Side-chain swaps in an antibody Fv against a Eubacteriales phosphatase domain

Target, a phosphotyrosine protein phosphatase I domain-containing protein from Eubacteriales (possibly one domain of it): MNILFVCTVNTCRSVMAEAIFNKIESENLIIAKSAGISIIKGSVVTENAAMEILNDLNIDIRGREAISINEDKLRDSDLVLTMTNYSREFIKENFPKYKEKIFSICEYAGVSGEILDPYGSSISVYEKIYRKLKGLMPIVLDKIKEEGRA

Starting antibody Fv: VH: QVHLVQSGSELKKPGASVKVSCKASGYDYVIFNMKWVRQAPGQGLEWMGWIQLESGDPAYAQGFTGRFVFSLDTSVDTAFLEISSLKTEDTGIYYCATIALPPGQFGDHKFYVLSVWGRGTLVTVSS VL: QSVLTQPPSASGTPGQSVNISCSGSSSNIGKRSVYWYQQLPGTAPKLLIYRNNLRPSGVPDRFSGSKSDTSASLAISGLRSEDEADYYCATYDDDLDETLFGGGTKLTVL

Predicted complex (target, then binder):
Amino acid sequence: MNILFVCTVNTCRSVMAEAIFNKIESENLIIAKSAGISIIKGSVVTENAAMEILNDLNIDIRGREAISINEDKLRDSDLVLTMTNYSREFIKENFPKYKEKIFSICEYAGVSGEILDPYGSSISVYEKIYRKLKGLMPIVLDKIKEEGRA
Amino acid sequence: QVHLVQSGSELKKPGASVKVSCKASGYDYVIFNMKWVRQAPGQGLEWMGWIQLESGDPAYAQGFTGRFVFSLDTSVDTAFLEISSLKTEDTGIYYCATIALPPGQFGDHKFYVLSVWGRGTLVTVSS
Amino acid sequence: QSVLTQPPSASGTPGQSVNISCSGSSSNIGKRSVYWYQQLPGTAPKLLIYRNNLRPSGVPDRFSGSKSDTSASLAISGLRSEDEADYYCATYDDDLDETLFGGGTKLTVL
């Protein structure tokens, strides 16, 4: 089973979500990947995001290149989780064939709010985003198992 | 910038066919599909459907199945609308349009899109 | 016979404000973003508002959008003669799986 986490540029939020999910999914039955809606070609994970992942998960992803969303990635994913409501709407509108597998992460987890872009913010904002995603991933995993998607 | 260049106006008789082209340029932006919109004389905008640029899969709005065919050039720069068995009520302006994404949309609570429209192709069907 | 209902016309004098309504349903405006297009005479439509209330670069701030429940509104303050145009709301409909355009509103600036 494949999950796709999506943010705008794939250098922070969705990369964090991918790393956290793959760490807690210990049976290798569910594989998370991530992509961005409008990436800068050749851009890489932000230092702040890479350091949160390294410090918490002991995984060094510095230099990871941003990956662009496309129809093949949507087709090959069983579940697509966006960081914001607008990204969810945008993908549904531009790829309506896949609309039934696209949710925001907060919507899917049954919580209110969104995971807003920390770009240009202090390292403490990056830490808050990381902790929020880390709190959401067990809920996401449990819901996937409960629905029989795995 | 993304630009959409459409083919010139067409004058046709009922029963003929027409093929309208829409050439996209501007390679720094992401576009996913090409939309087609009809506007009959003195009337509003009418959604016809779209074609996915990666797969070439078309989707047609209700009322545009059958005589209307969307296609792509294999070089992927040009989309086509073909209308067969033309009727006088097919007279109108046919627009191609897309949503283009500039790269690097940081601070995404104001996620920007560029709406890009061709100038339109007038198709006149009269006996 | 548009699913999205707009008044067929609106008018105002230079310097006034006008509102153009767009009524839809729970399958479209109620859960999807609303877009507004301006069509000047003899030209292609131009995006005026996206995501209910955001303006593309180059659109002046006297144009604003809002939505509540299943209805949307385009507000134009400080009317100018160049605002005389047709205005269309648009949104995606989940039940029909297609984009809908409103019937359009012809704005006259007197």

The site spans helices and loops of the target. Ile37, Ile40, Ile69, Tyr86, Phe90, Phe95 and Pro96 offer nonpolar surface, while Glu71, Glu89, Lys92, Glu93, Lys97 and Lys99 supply charges. The binder's long CDR-H3 loop also reaches Ser38, Thr8, Arg13 and Asp117. Binder residues carry H: for the heavy chain or L: for the light chain and are numbered sequentially along each; residues without a prefix are the target's.

All structures, and all verdicts on whether a swap helps, harms or leaves binding alone, are computed rather than measured. Each step starts from the template, the best design so far.

Step 1 is H:Phe32Tyr + H:Val113Phe, and it ranks about level with the template, which stays. In CDR-H1, the tyrosine keeps the phenylalanine's packing against Ile69, Phe90 and Phe95 and adds a hydrogen bond to the Ile37 backbone. In CDR-H3, H:Val113 rests on Phe90, whereas the larger phenylalanine only grazes Tyr86. The salt bridge from H:Asp57 to Lys97 also disappears, so gains and losses may cancel.

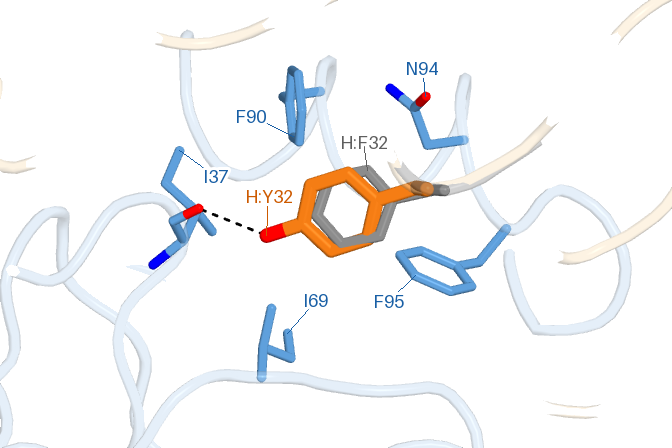
H:Phe32Tyr, with the old side chain gray, the new one orange, and target residues Ile37, Ile69, Phe90, Asn94 and Phe95 blue. Throughout, dashed lines are the polar contacts of just the one model drawn; the description keeps to bonds found in a majority of the models.

Step 2, H:Ser55Arg + L:Tyr35Thr, scores far below the template. H:Ser55 in CDR-H2 hydrogen-bonds to Glu71, and L:Tyr35 in CDR-L1 to Glu93. The variant cannot be placed reliably on the target, so its contacts are unknown. Arginine may be too bulky despite a charge that suits glutamate, or threonine too short to reach Glu93.

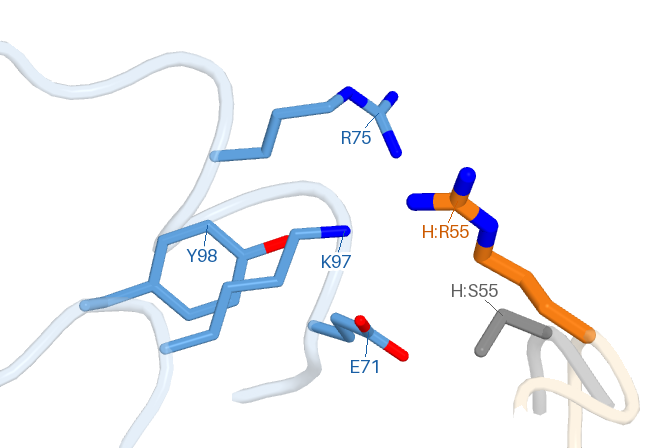
H:Ser55Arg laid onto the template's pose, near target Glu71, Arg75, Lys97 and Tyr98.

Step 3 makes H:Ile99Val + H:Gly104Ile, which is expected to be a much weaker binder. Both positions lie in CDR-H3, where H:Ile99 leans on Phe90 and H:Gly104 forms a backbone-to-backbone hydrogen bond with Ser38. No dependable bound arrangement emerges. Valine trims nonpolar surface, and a branched isoleucine could restrict a turn that glycine allows; either may be responsible.

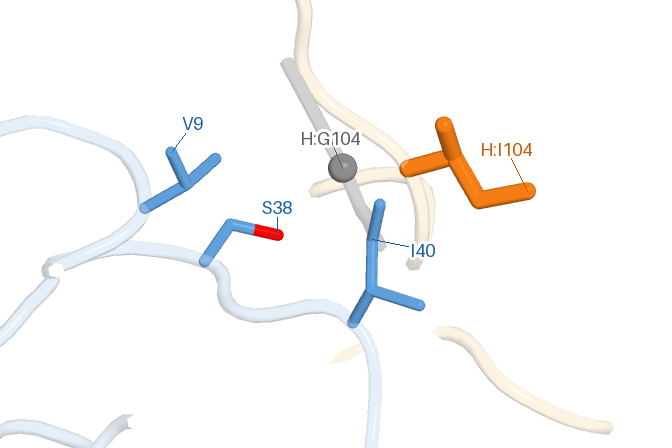
H:Gly104Ile beside target Val9, Ser38 and Ile40.

With H:Pro103Tyr, step 4 ranks far worse. The proline, also in CDR-H3, sits against Ile40, and with tyrosine the binder's placement becomes uncertain. Proline provides a compact nonpolar surface while constraining the backbone, and a large aromatic side chain probably cannot do both jobs.

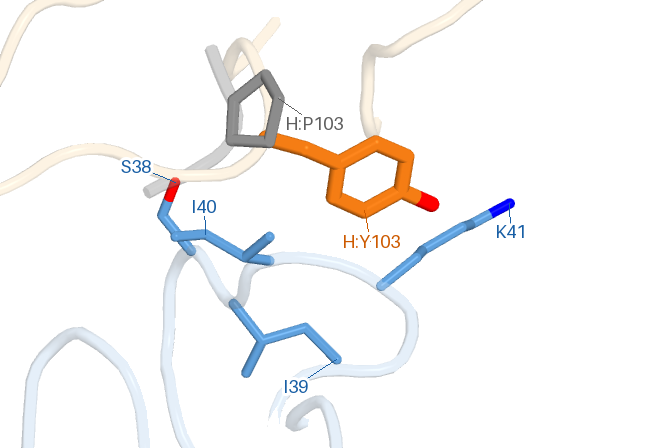
H:Pro103Tyr with target Ser38, Ile39, Ile40 and Lys41.

Step 5 is H:Phe32Ile, and by the model it is far less likely to bind. The original ring touches Ile69, Phe90 and Phe95, while the isoleucine variant gives no trustworthy complex. Since tyrosine preserves those contacts in step 1, this position seems to need the reach and flat face of an aromatic ring as well as hydrophobicity.

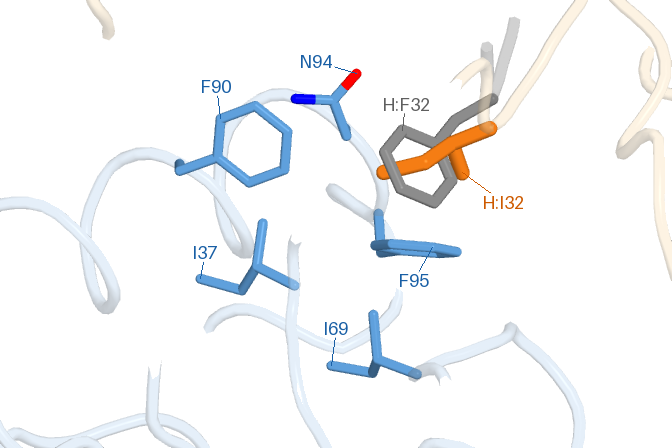
H:Phe32Ile among target Ile37, Ile69, Phe90, Asn94 and Phe95.

In step 6, L:Arg51Ile + L:Asp94Gly scores far below the template. L:Arg51 in CDR-L2 lies against Tyr86, and L:Asp94 in CDR-L3 hydrogen-bonds through its backbone to Lys99. The new contacts are too uncertain to read. Isoleucine may fall short of the tyrosine ring, and glycine, though still able to make a backbone bond, may loosen its loop.

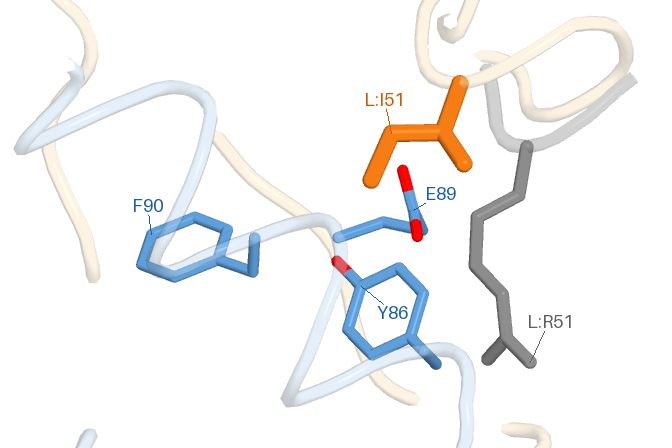
L:Arg51Ile near target Tyr86, Glu89 and Phe90.

Step 7, H:Gly107Asp, ranks better and becomes the template. The glycine in CDR-H3 makes a backbone hydrogen bond to Asp117, which the aspartate merely brushes. H:Asn33 also loses its bond to the Asn94 backbone, and H:Leu101 its contact with Ile37. These contacts do not explain the gain. One possibility is that replacing glycine steadies this part of the loop.

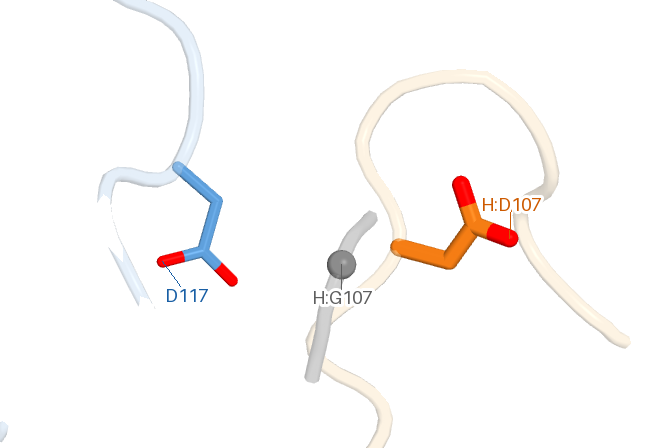
H:Gly107Asp next to target Asp117.

Step 8 introduces L:Tyr35Asn, expected to give a far weaker binder. The tyrosine hydrogen-bonds to Glu93; with asparagine, the model finds no convincing placement. Asparagine can donate a hydrogen bond but is much shorter, like the threonine of step 2. This single swap suggests that the position depends on the ring's length or bulk.

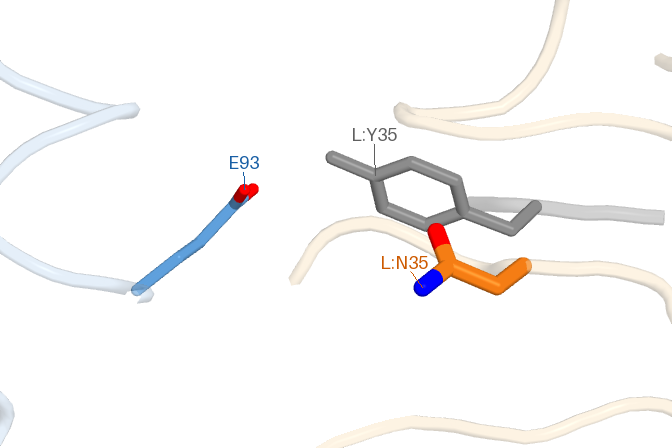
L:Tyr35Asn with target Glu93.

Step 9, H:Val30Ile + L:Tyr92Trp, scores above the template, and both swaps carry forward. In CDR-H1, valine only skims Ile37 and Ser38, while the longer isoleucine settles against Ser38. In CDR-L3, the tyrosine's contact with Pro96 gives way to tryptophan packing against Glu93. Elsewhere, H:Phe106 moves from Val9 and Ile40 to Thr8 and Ile37, and H:Gly104 gains a further bond to Ser38. Slightly larger side chains of similar chemistry plausibly fill space better, though neither swap can be credited alone.

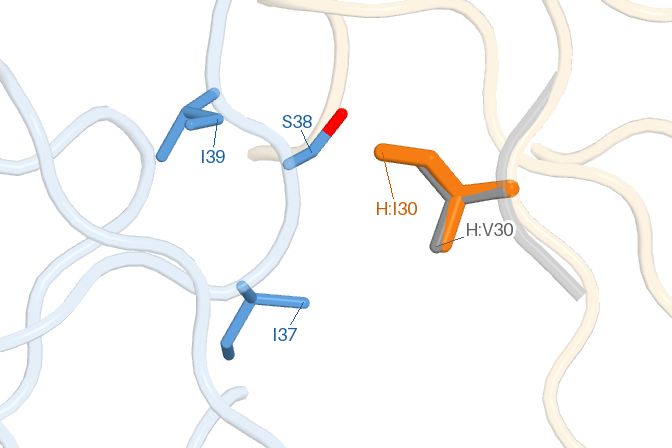
H:Val30Ile beside target Ile37, Ser38 and Ile39.

H:Lys110Leu is step 10, and it ranks far worse. This CDR-H3 lysine has no persistent contact with the target, and the variant has no reliable bound position, so contacts offer no explanation. The lysine may support the loop's shape or keep that face turned toward water.

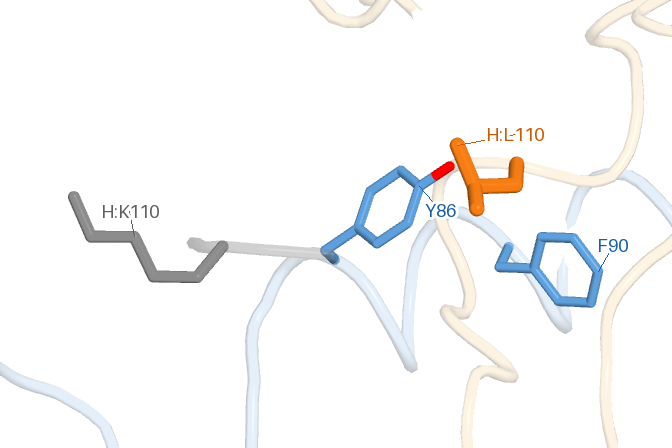
H:Lys110Leu laid onto the template's pose, with target Tyr86 and Phe90.

Step 11, H:Asn33Glu, leaves the design much less likely to bind, by the model. In the current template this CDR-H1 asparagine hydrogen-bonds to Asn94. Where the variant would sit is unresolved. Glutamate adds length and negative charge and cannot normally donate a hydrogen bond, any of which could spoil a close polar fit.

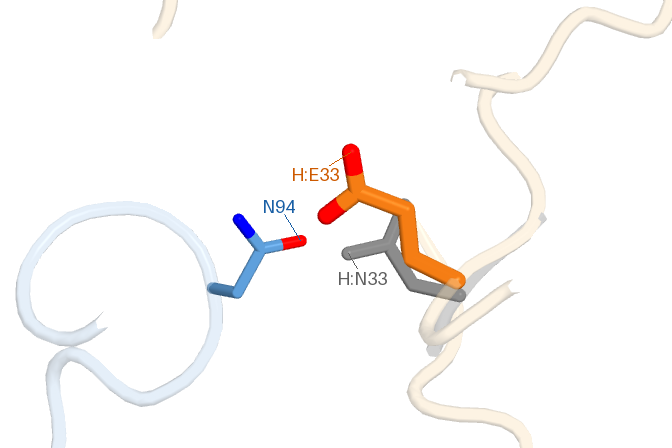
H:Asn33Glu laid onto the template's pose, beside target Asn94.

Step 12 combines H:Gly104Thr + L:Arg32Asn and scores below the template. Threonine retains the backbone-to-backbone bond with Ser38 but loses glycine's additional bond to that residue. In CDR-L1, the arginine touches Glu89 and forms a salt bridge with Glu93, yet lies near the like charge of Lys92; asparagine instead hydrogen-bonds to Lys99. Bonds from H:Gln52 and H:Glu54 to the target backbone also go, although some other contacts appear. Step 3 points suspicion at a branched residue replacing H:Gly104, without proving it.

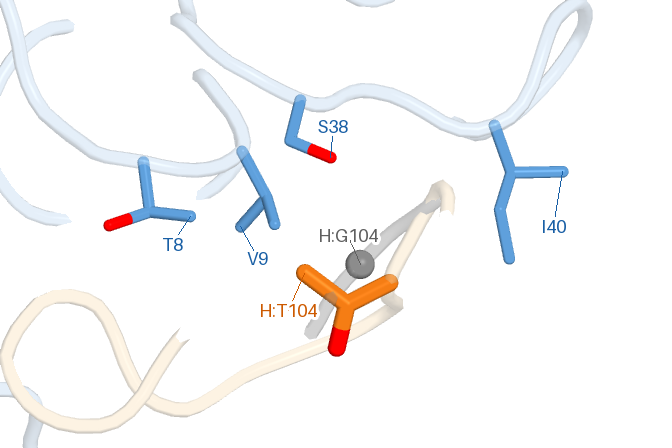
H:Gly104Thr near target Thr8, Val9, Ser38 and Ile40.

Step 13 combines H:Val113Gly + L:Arg32Asn, is expected to be a stronger binder, and becomes the template. By now H:Val113 has no lasting target contact, and glycine makes none either. This time L:Asn32 hydrogen-bonds to Lys92, which also gains a salt bridge from L:Asp94. Removing a positive charge beside Lys92 may outweigh the lost bridge to Glu93. The same asparagine appears in the lower-ranked step 12, however, so the accompanying swap matters, and glycine could contribute through loop shape.

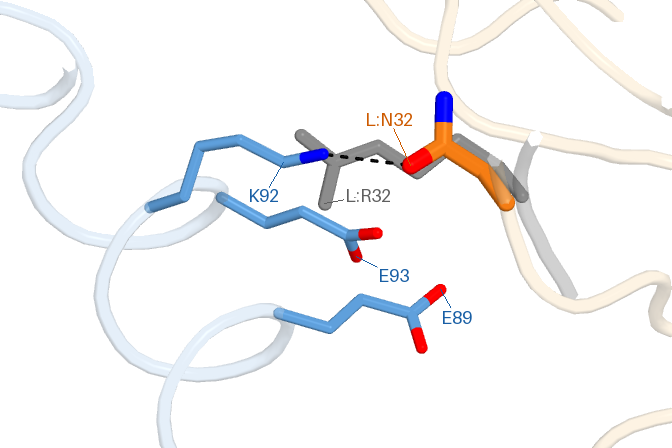
L:Arg32Asn with target Glu89, Lys92 and Glu93.

In step 14, H:Gly104Glu + L:Tyr35Phe ranks far worse. Glutamate loses the backbone bond to Ser38 and makes only glancing contact with Val9, Ser38 and Ile40. L:Tyr35, which in this template just grazes Tyr86, becomes a phenylalanine resting on Glu93. The binder shifts, gaining light-chain salt bridges to Glu93 and Lys99 while losing heavy-chain contacts with Ile37, Glu71 and Lys97. Disruption at Ser38 is a plausible cause, but the missing tyrosine hydroxyl may share the blame.

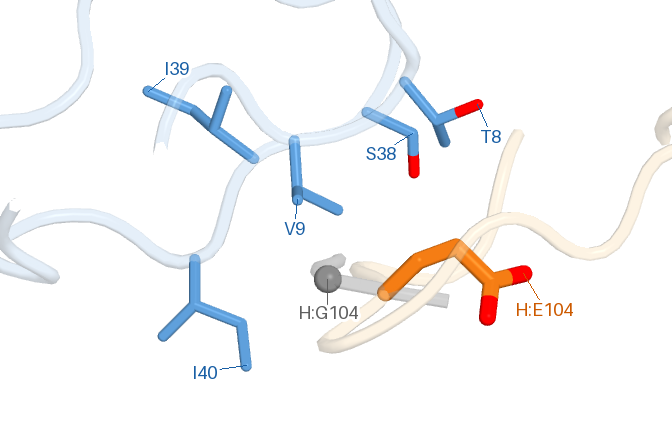
H:Gly104Glu among target Thr8, Val9, Ser38, Ile39 and Ile40.

The best design overall comes from step 13 and carries H:Val30Ile + H:Gly107Asp + H:Val113Gly + L:Arg32Asn + L:Tyr92Trp. It ranks far better than the start, and its interface is predicted with moderate confidence.

Final sequence: VH: QVHLVQSGSELKKPGASVKVSCKASGYDYIIFNMKWVRQAPGQGLEWMGWIQLESGDPAYAQGFTGRFVFSLDTSVDTAFLEISSLKTEDTGIYYCATIALPPGQFDDHKFYGLSVWGRGTLVTVSS VL: QSVLTQPPSASGTPGQSVNISCSGSSSNIGKNSVYWYQQLPGTAPKLLIYRNNLRPSGVPDRFSGSKSDTSASLAISGLRSEDEADYYCATWDDDLDETLFGGGTKLTVL

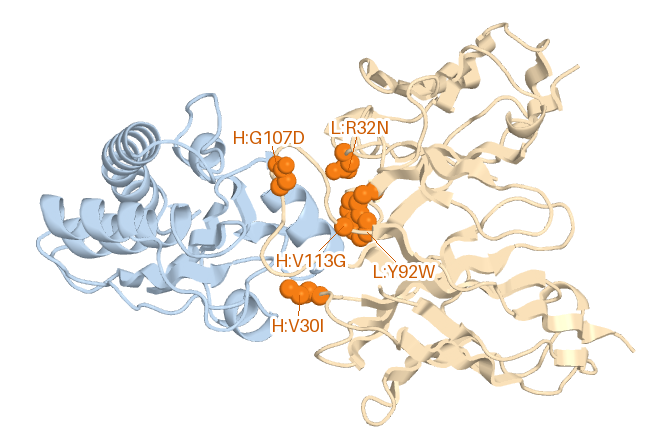
The whole final complex, with the target pale blue, the binder pale orange, and side chains that differ from the start as orange spheres.

Against this target, the predictions favor aromatic packing supported by well-fitted polar contacts. H:32 calls for a ring against Ile69, Phe90 and Phe95. H:Leu101, H:Phe106 and H:Phe111 together cover Tyr86 and Phe90, and H:Asp108, H:Asp57 and L:Asp97 pair with Arg13, Lys97 and Lys99 respectively, though no step tests those binder positions. Modest extra bulk is favored at H:30 and L:92 taken together, with isoleucine against Ser38 and tryptophan against Glu93 and Pro96. Neutral amides suit H:33 beside Asn94 and, in company with H:Gly113, L:32 beside Lys92. In CDR-H3, the preferred pattern is proline at H:103 on Ile40, glycine at H:104 bonded to Ser38, and aspartate at H:107.

The predictions argue against isoleucine at H:32, glutamate at H:33, a large ring at H:103, a short side chain at L:35, and leucine for the seemingly idle H:Lys110. Every replacement of H:Gly104 also ranks worse, though always alongside another swap. On similarly paired evidence, H:Ser55, H:Ile99, L:Arg51 and L:Asp94 are safest left as they are.